# Tuning a nanobody against an Ara4FN transferase

The target was undecaprenyl-phosphate Ara4FN transferase from Bacteroidota, possibly just one domain of it. The site spanned a helix, the loop and strand following it, and part of a second helix.

Target sequence: MMQISVIIPLLNERESLNELHRWIAEVMRKNAFSYEIIFIDDGSTDGSWNEIKRIAAEDNQVKGIRFLKNYGKSQALNIGFKKSKR

Starting nanobody: QVKLEESGGGSVQTGGSLRLTCAASGRTSSIYAMGWFRQAPGKEREFVSGILLGDGSTGYADSVKGRFTISRDNAKNTVDLQMNSLKPEDTAIYYCAARSEIRIGGIEILISYWGQGTQVTVSS

In silico complex, binder last:
């Protein structure tokens, strides 16, 4: 069984999150992959975190991590890899 | 640690009603959403309904809109799913779910808790 972790670092992406989630879920479903989506919010101030929380409430394959300070995308990716259990 | 306990499942005829209740106990202060997922034999677990505890916003899967109503009782840490006009395709194991937001240092993490599930069977 193939399992895929999609790791998405972001900053201030509130308006694109729903479409992105829908697109990823559709691709994974069409290919019959077992998957998770890990959103890593690098300190957004535009409501991105609240949108991640709404998505996660309706899709149990969505996980979220938020930094309370901006750490940059490479540090956010590093923490996401530690949580994803390759 | 959060524990979720479902009740109210059972068998009914098409057109009937059931009310599911989920009680949360333990460290419930971090819960920001509660709701229900279901899994029919041979199918993937799917979202049914949820409620955000902060503003009371609700969400429903298209297949249950107009028939199911989610509500909560903050005093009892419970969430109810009123299921009306039940159809055979609603037959599934229904799982209570809670989403929590926890803070560890400068990081917030979303985590999930699940109940054991309760069977709902709708016969023709």
């Amino acid at each position: 069984m193939m399992q895929i972790s999609v790791i998405i670092p972001l900053l201030n992406e509130r308006e694109s999150l729903n479409e992105l989630h829908r697109w990823i879920a559709e691709v994974m479903r069409k290919n019959a992959f077992s998957y998770e989506i890990i959103f890593i919010d690098d300190g957004s101030t535009d409501g991105s975190w609240n949108e991640i929380k709404r998505i996660a409430a309706e899709d149990n394959q969505v996980k979220g991590i938020r930094f309370l300070k901006n750490y940059g995308k490479s540090q956010a990716l590093n923490i996401g890899f530690k949580k994803s259990k390759r | 640690q959060v524990k979720l306990e479902e009740s109210g499942g059972g068998s009914v005829q098409t057109g009937g009603s059931l009310r599911l209740t989920c009680a949360a106990s333990g460290r419930t202060s971090s819960i920001y959403a509660m709701g229900w997922f279901r899994q029919a034999p041979g199918k993937e677990r799917e979202f049914v309904s949820g409620i955000l505890l902060g503003d009371g916003s609700t969400g429903y899967a298209d297949s249950v809109k107009g028939r199911f109503t989610i509500s909560r009782d903050n005093a009892k840490n419970t969430v109810d799913l009123q299921m009306n006009s039940l159809k055979p395709e609603d037959t599934a194991i229904y799982y209570c779910a809670a989403r929590s937001e926890i803070r560890i240092g400068g990081i917030e993490i979303l985590i999930s808790y699940w109940g054991q599930g309760t069977q709902v069977t709708v016969s023709s």

Residues are numbered sequentially along each chain, without an antibody numbering scheme. All structures and binding outcomes were computed, and none was tested experimentally. Each round made substitutions in the baseline, the best nanobody so far, and was compared with it.

## Round 1: Y32F+E101P

In CDR1, Tyr32 packed against target Lys53 and hydrogen-bonded to its backbone. In CDR3, Glu101 hydrogen-bonded to target Trp49 and formed salt bridges with Lys53 and Arg66. The pair came out behind in the prediction. Phe32 kept only the packing and Pro101 made no steady contact, so lost polar interactions probably hurt, though neither substitution was isolated.

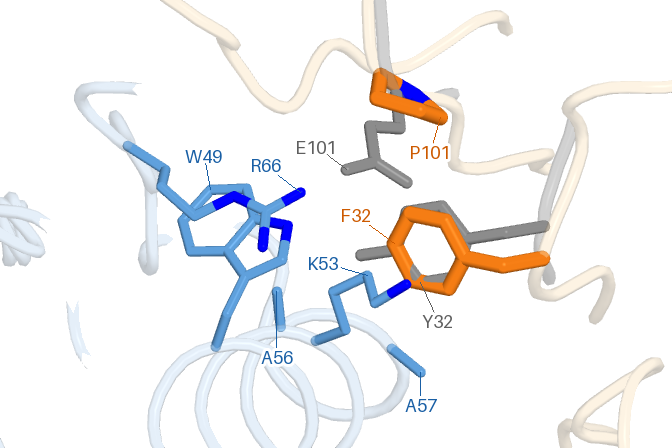
Y32F+E101P near target Trp49, Lys53 and Arg66, with old side chains gray, new ones orange and target residues blue. Throughout, dashed lines are the polar contacts of just the one model drawn; the text goes by what most predictions agree on, which may be fewer bonds.

## Round 2: L52P

Leu52, in CDR2, rested against target Arg54. Predicted binding was essentially unchanged with proline, and the baseline stayed. Pro52 had no steady contact, suggesting that this packing contributed little.

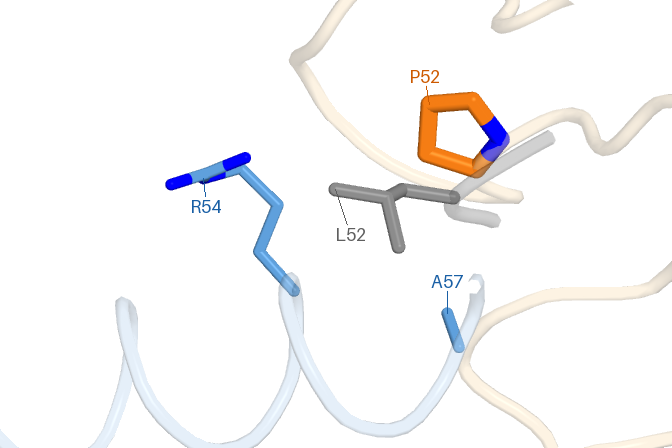
L52P beside target Arg54 and Ala57.

## Round 3: I107E

Ile107, in CDR3, lay against target Phe67. The glutamate variant was a better predicted binder and became the baseline. Glu107 kept that contact, added packing on target Ile65 and formed a salt bridge with Lys83. Its longer reach, its charge or both may have helped.

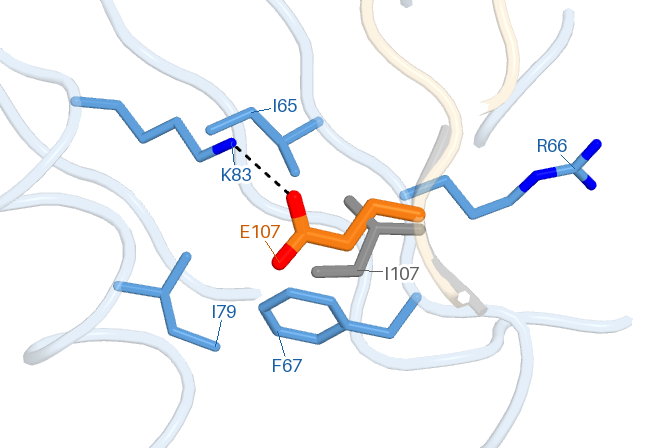
I107E among target Ile65, Phe67 and Lys83.

## Round 4: R99V+R103V

Both arginines sat in CDR3. Arg99 packed on target Ala56 and hydrogen-bonded to the backbone of Val62, while Arg103 leaned on target Leu68. Predicted binding was sharply reduced. Val99 only grazed target Ala56 and Ala57, and Val103 lost steady contact, perhaps because valine was too short.

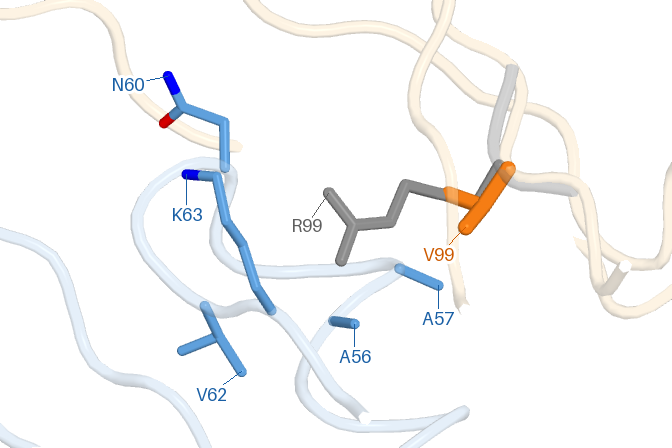
R99V near target Ala56, Ala57 and Val62.

## Round 5: E108L+I111E

In CDR3, Glu108 packed against target Arg66 and Leu68, holding Arg66 through both a salt bridge and a backbone hydrogen bond. Ile111 had no steady contact. Together the substitutions were predicted to stabilize the complex, and both joined the baseline.

Leu108 gave up the salt bridge, kept the other contacts and added packing on target Trp49, while Glu111 stayed unengaged. Leucine plausibly suited the aromatic ring, but the gain cannot be assigned to either substitution alone.

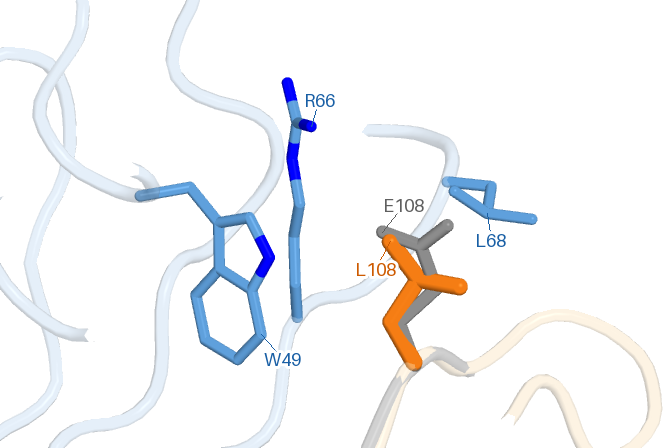
E108L beside target Trp49, Arg66 and Leu68.

## Round 6: I104E

Ile104, in CDR3, had no steady hold on the target. Glutamate left predicted binding about level and was not kept. It merely brushed target Lys83, apparently too lightly for the opposite charges to matter.

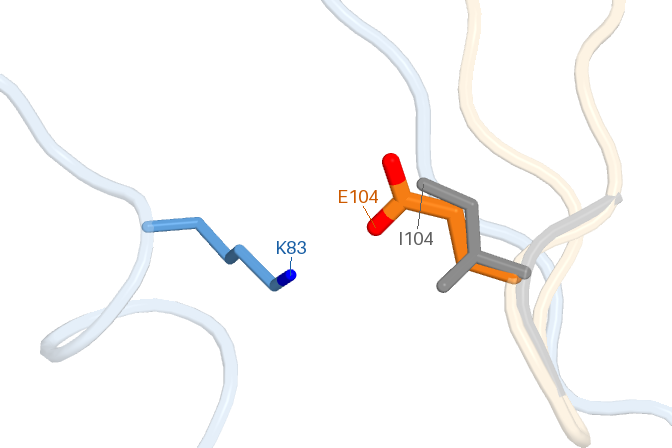
I104E near target Lys83.

## Round 7: L52F

This round returned to Leu52, which contacted target Arg54. The variant came out neither ahead nor behind in the prediction, so leucine remained. Phe52 touched both Arg54 and Ala57 of the target, but as with proline, contact here seemed to count for little.

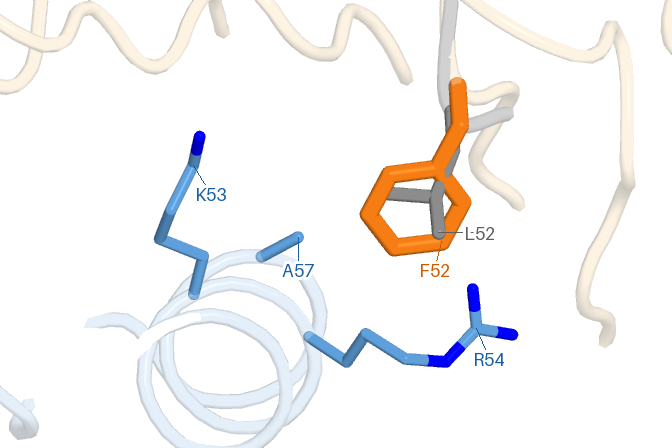
L52F beside target Arg54 and Ala57.

## Round 8: E107Q

Glu107 packed on target Ile65 and Phe67 and paired with Lys83. With glutamine, predicted binding was about the same, and the baseline stood. Gln107 retained the packing without the salt bridge, suggesting that the gain in round 3 owed more to fit than to charge.

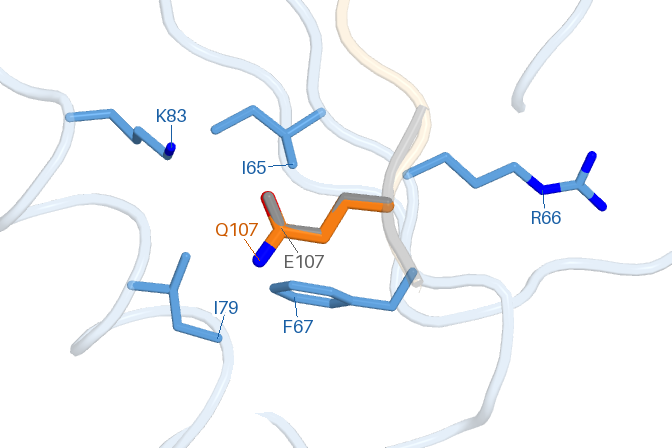
E107Q among target Ile65, Phe67 and Lys83.

## Round 9: E101A+L108S

Glu101 hydrogen-bonded to target Trp49 and paired with Lys53. Leu108 lay against target Trp49, Arg66 and Leu68. The result was a poorer predicted binder. Ala101 had no steady contact, Ser108 kept only the backbone bond to Arg66, and the binder's Glu107 slipped off target Ile65. This second setback involving Glu101 hinted at its value without isolating it.

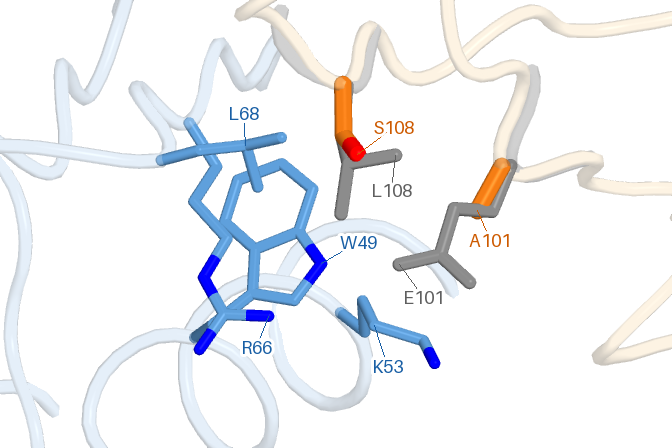
E101A+L108S near target Trp49, Lys53, Arg66 and Leu68.

## Round 10: R99W+E107Y

Arg99 hydrogen-bonded to the backbone at target Ala56 and Val62, and Glu107 contacted target Ile65, Phe67 and Lys83. Predicted binding hardly moved, and neither substitution was kept. Trp99 retained the Ala56 bond and packed on target Ala56 and Ala57, while Tyr107 preserved the packing but not the salt bridge. The rings appeared to be adequate stand-ins.

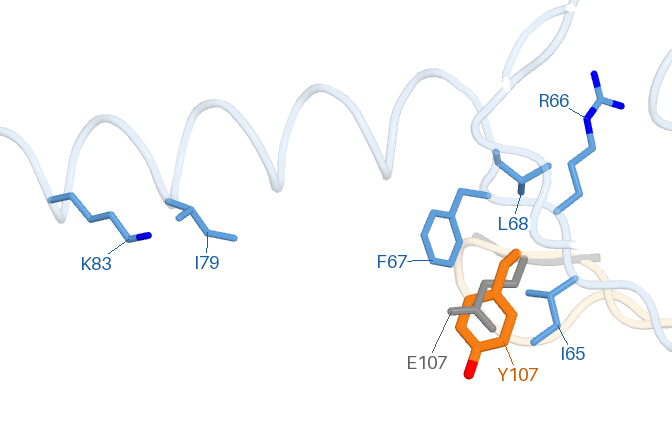
E107Y among target Ile65, Phe67 and Lys83.

## Round 11: Y32E+R103F

Tyr32 held target Lys53 through packing and a hydrogen bond, and Arg103 touched target Leu68. This variant fell far behind in the prediction. Glu32 traded tyrosine's contacts for a salt bridge to Lys53, and Phe103 still reached Leu68. The binder also lost Arg99's bond to target Val62 and Leu108's packing on target Trp49. New charge pairs, including binder Asp55 with target Arg54, apparently could not compensate.

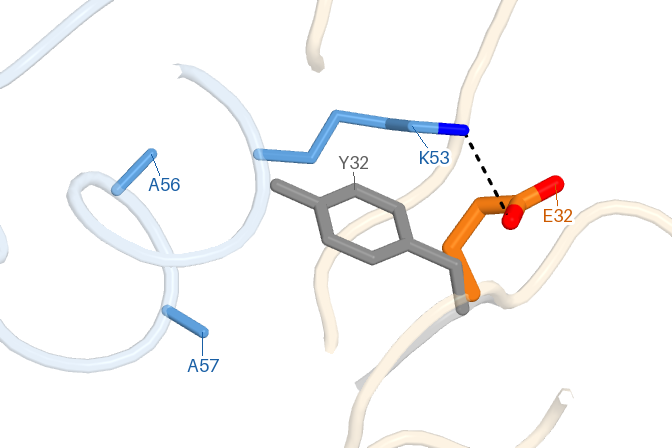
Y32E near target Lys53, Ala56 and Ala57.

## Round 12: R99P

Arg99 packed on target Ala56 and hydrogen-bonded to the backbone there and at Val62. Proline left predicted binding effectively unchanged and was not adopted. Pro99 lost those bonds but packed on target Ala57, and the binder's Leu110 gained contact with target Ile52. Either the bonds were dispensable or the new packing offset them.

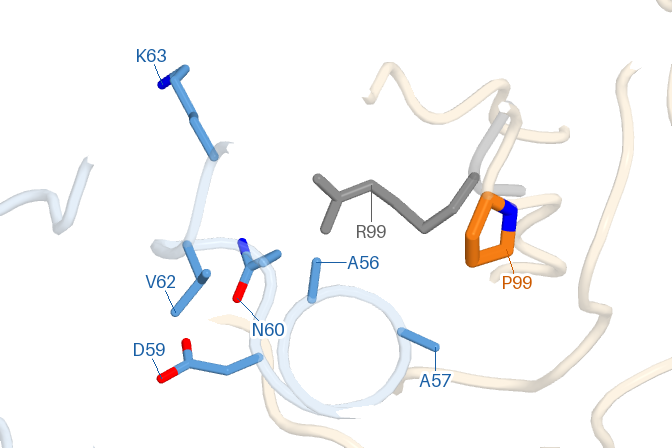
R99P near target Ala56, Ala57 and Val62.

## Round 13: S112L

Ser112, late in CDR3, made no steady target contact. Leucine improved predicted binding and entered the baseline. Leu112 packed against target Asn60, a loop residue already touched by the binder's framework residues Phe37 and Trp114. The larger side chain probably extended that patch.

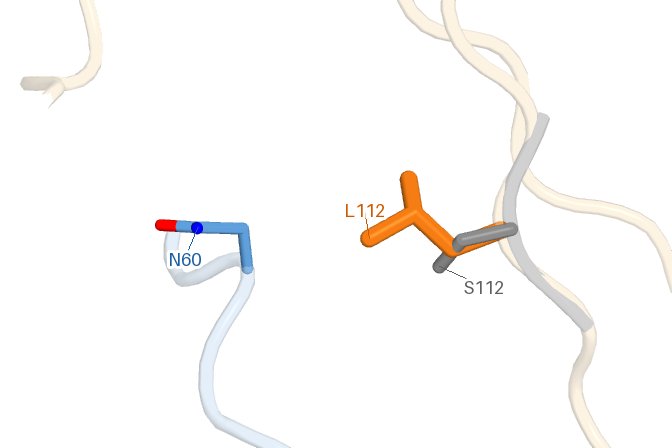
S112L beside target Asn60.

## Round 14: R99F+R103Y

Arg99 now hydrogen-bonded to the target backbone at Ala56, Asp59 and Val62, while Arg103 rested on target Leu68. The pair was predicted to destabilize the complex greatly. Phe99 packed on target Ala56 and Ala57 without those bonds, and Tyr103 still met Leu68. However, the nanobody shifted, and its Gly106 and Leu108 lost their hold on Leu68, which may explain the drop.

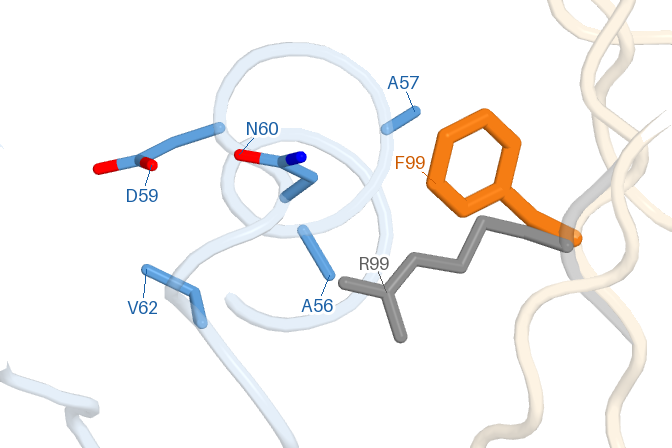
R99F near target Ala56, Ala57, Asp59 and Val62.

## Round 15: R103E+L108G

Arg103 and Leu108 both touched target Leu68, and Leu108 also packed on target Trp49 and Arg66. The variant was an equally good predicted binder, and the baseline was retained. Glu103 still contacted Leu68, while Gly108 kept only the backbone bond to Arg66. The binder's Glu101 gained packing on Trp49 and a salt bridge to Arg66, possibly making up for the missing leucine.

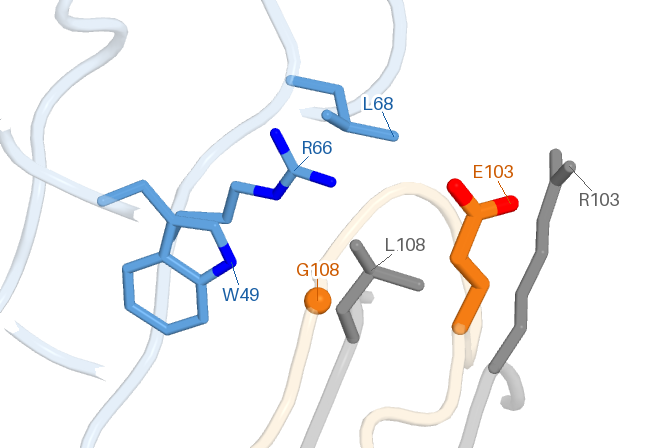
R103E+L108G near target Trp49, Arg66 and Leu68.

## Round 16: E107Y

In this baseline, Glu107 packed on target Ile65 and Phe67 without a salt bridge. Tyrosine made no real difference to predicted binding and was not carried forward. It covered the same residues, again suggesting that packing mattered more than charge.

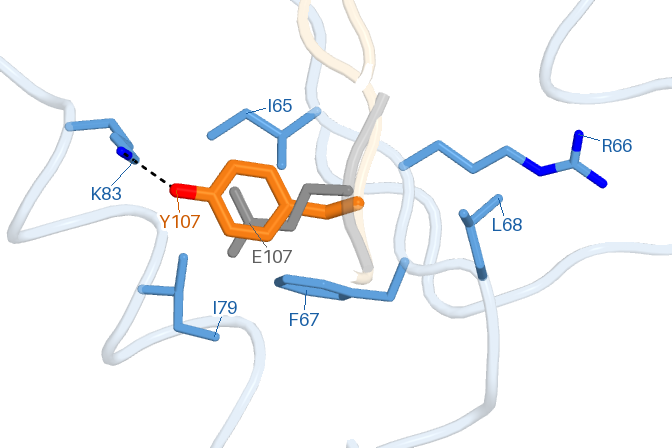
E107Y beside target Ile65 and Phe67.

## Round 17: I109V

Ile109, in CDR3, lightly touched target Gly64 and Lys83. Predicted binding held steady, so isoleucine stayed. Val109 skimmed only Gly64, and there had probably been little contact to lose.

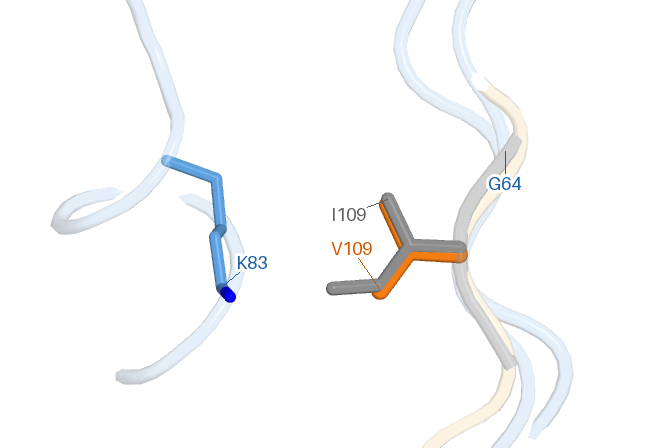
I109V near target Gly64 and Lys83.

## Round 18: R99Y+R103K

Arg99 bonded to the backbone of target Ala56, Asp59 and Val62, and Arg103 lay against target Leu68. The variant was a much poorer predicted binder. Tyr99 kept only the Ala56 bond while packing on Ala56 and Ala57, Lys103 still touched Leu68, and binder Phe37 left target Glu58. These changes do not readily explain so large a drop.

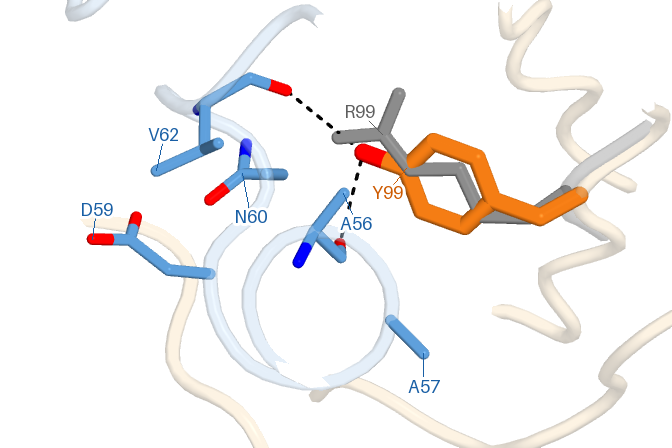
R99Y near target Ala56, Ala57, Asp59 and Val62.

## The final design

The best design was the round 13 baseline, carrying I107E+E108L+I111E+S112L. It came out far ahead of the start in the prediction, with a confidently modelled interface.

Final nanobody: QVKLEESGGGSVQTGGSLRLTCAASGRTSSIYAMGWFRQAPGKEREFVSGILLGDGSTGYADSVKGRFTISRDNAKNTVDLQMNSLKPEDTAIYYCAARSEIRIGGELILELYWGQGTQVTVSS

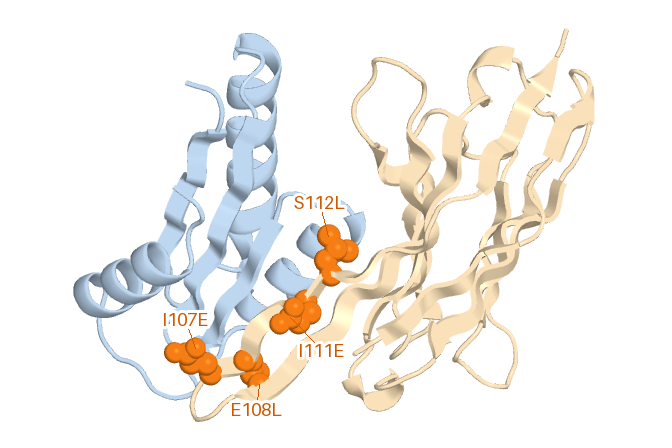
The final complex, with the target pale blue, the binder pale orange and side chains differing from the start as orange spheres.

## What this target wants

The predictions favored a CDR3 laid along the target strand, with backbone hydrogen bonds from binder Gly106, Leu108 and Leu110 to target Leu68, Arg66 and Gly64, respectively. Position 107 suited a side chain reaching both target Ile65 and Phe67, whether glutamate, glutamine or tyrosine. Leucine at 112 was favored against target Asn60. Leucine at 108 suited target Trp49, although it arrived with Glu111 and glycine was tolerated alongside R103E.

On the target helix, the predictions favored keeping binder Tyr32 against Lys53 and Glu101 against Trp49 and Lys53, though both were replaced only in pairs. Binder positions 52, 104 and 109 were indifferent to the substitutions tried.

The clearest thing to avoid was replacing binder Arg99 and Arg103 together. Each could be exchanged in some setting, but every joint replacement greatly reduced predicted binding, as did Y32E+R103F. Overall, the predictions favored added packing around an intact backbone pairing, while extra salt bridges were no guarantee of a gain.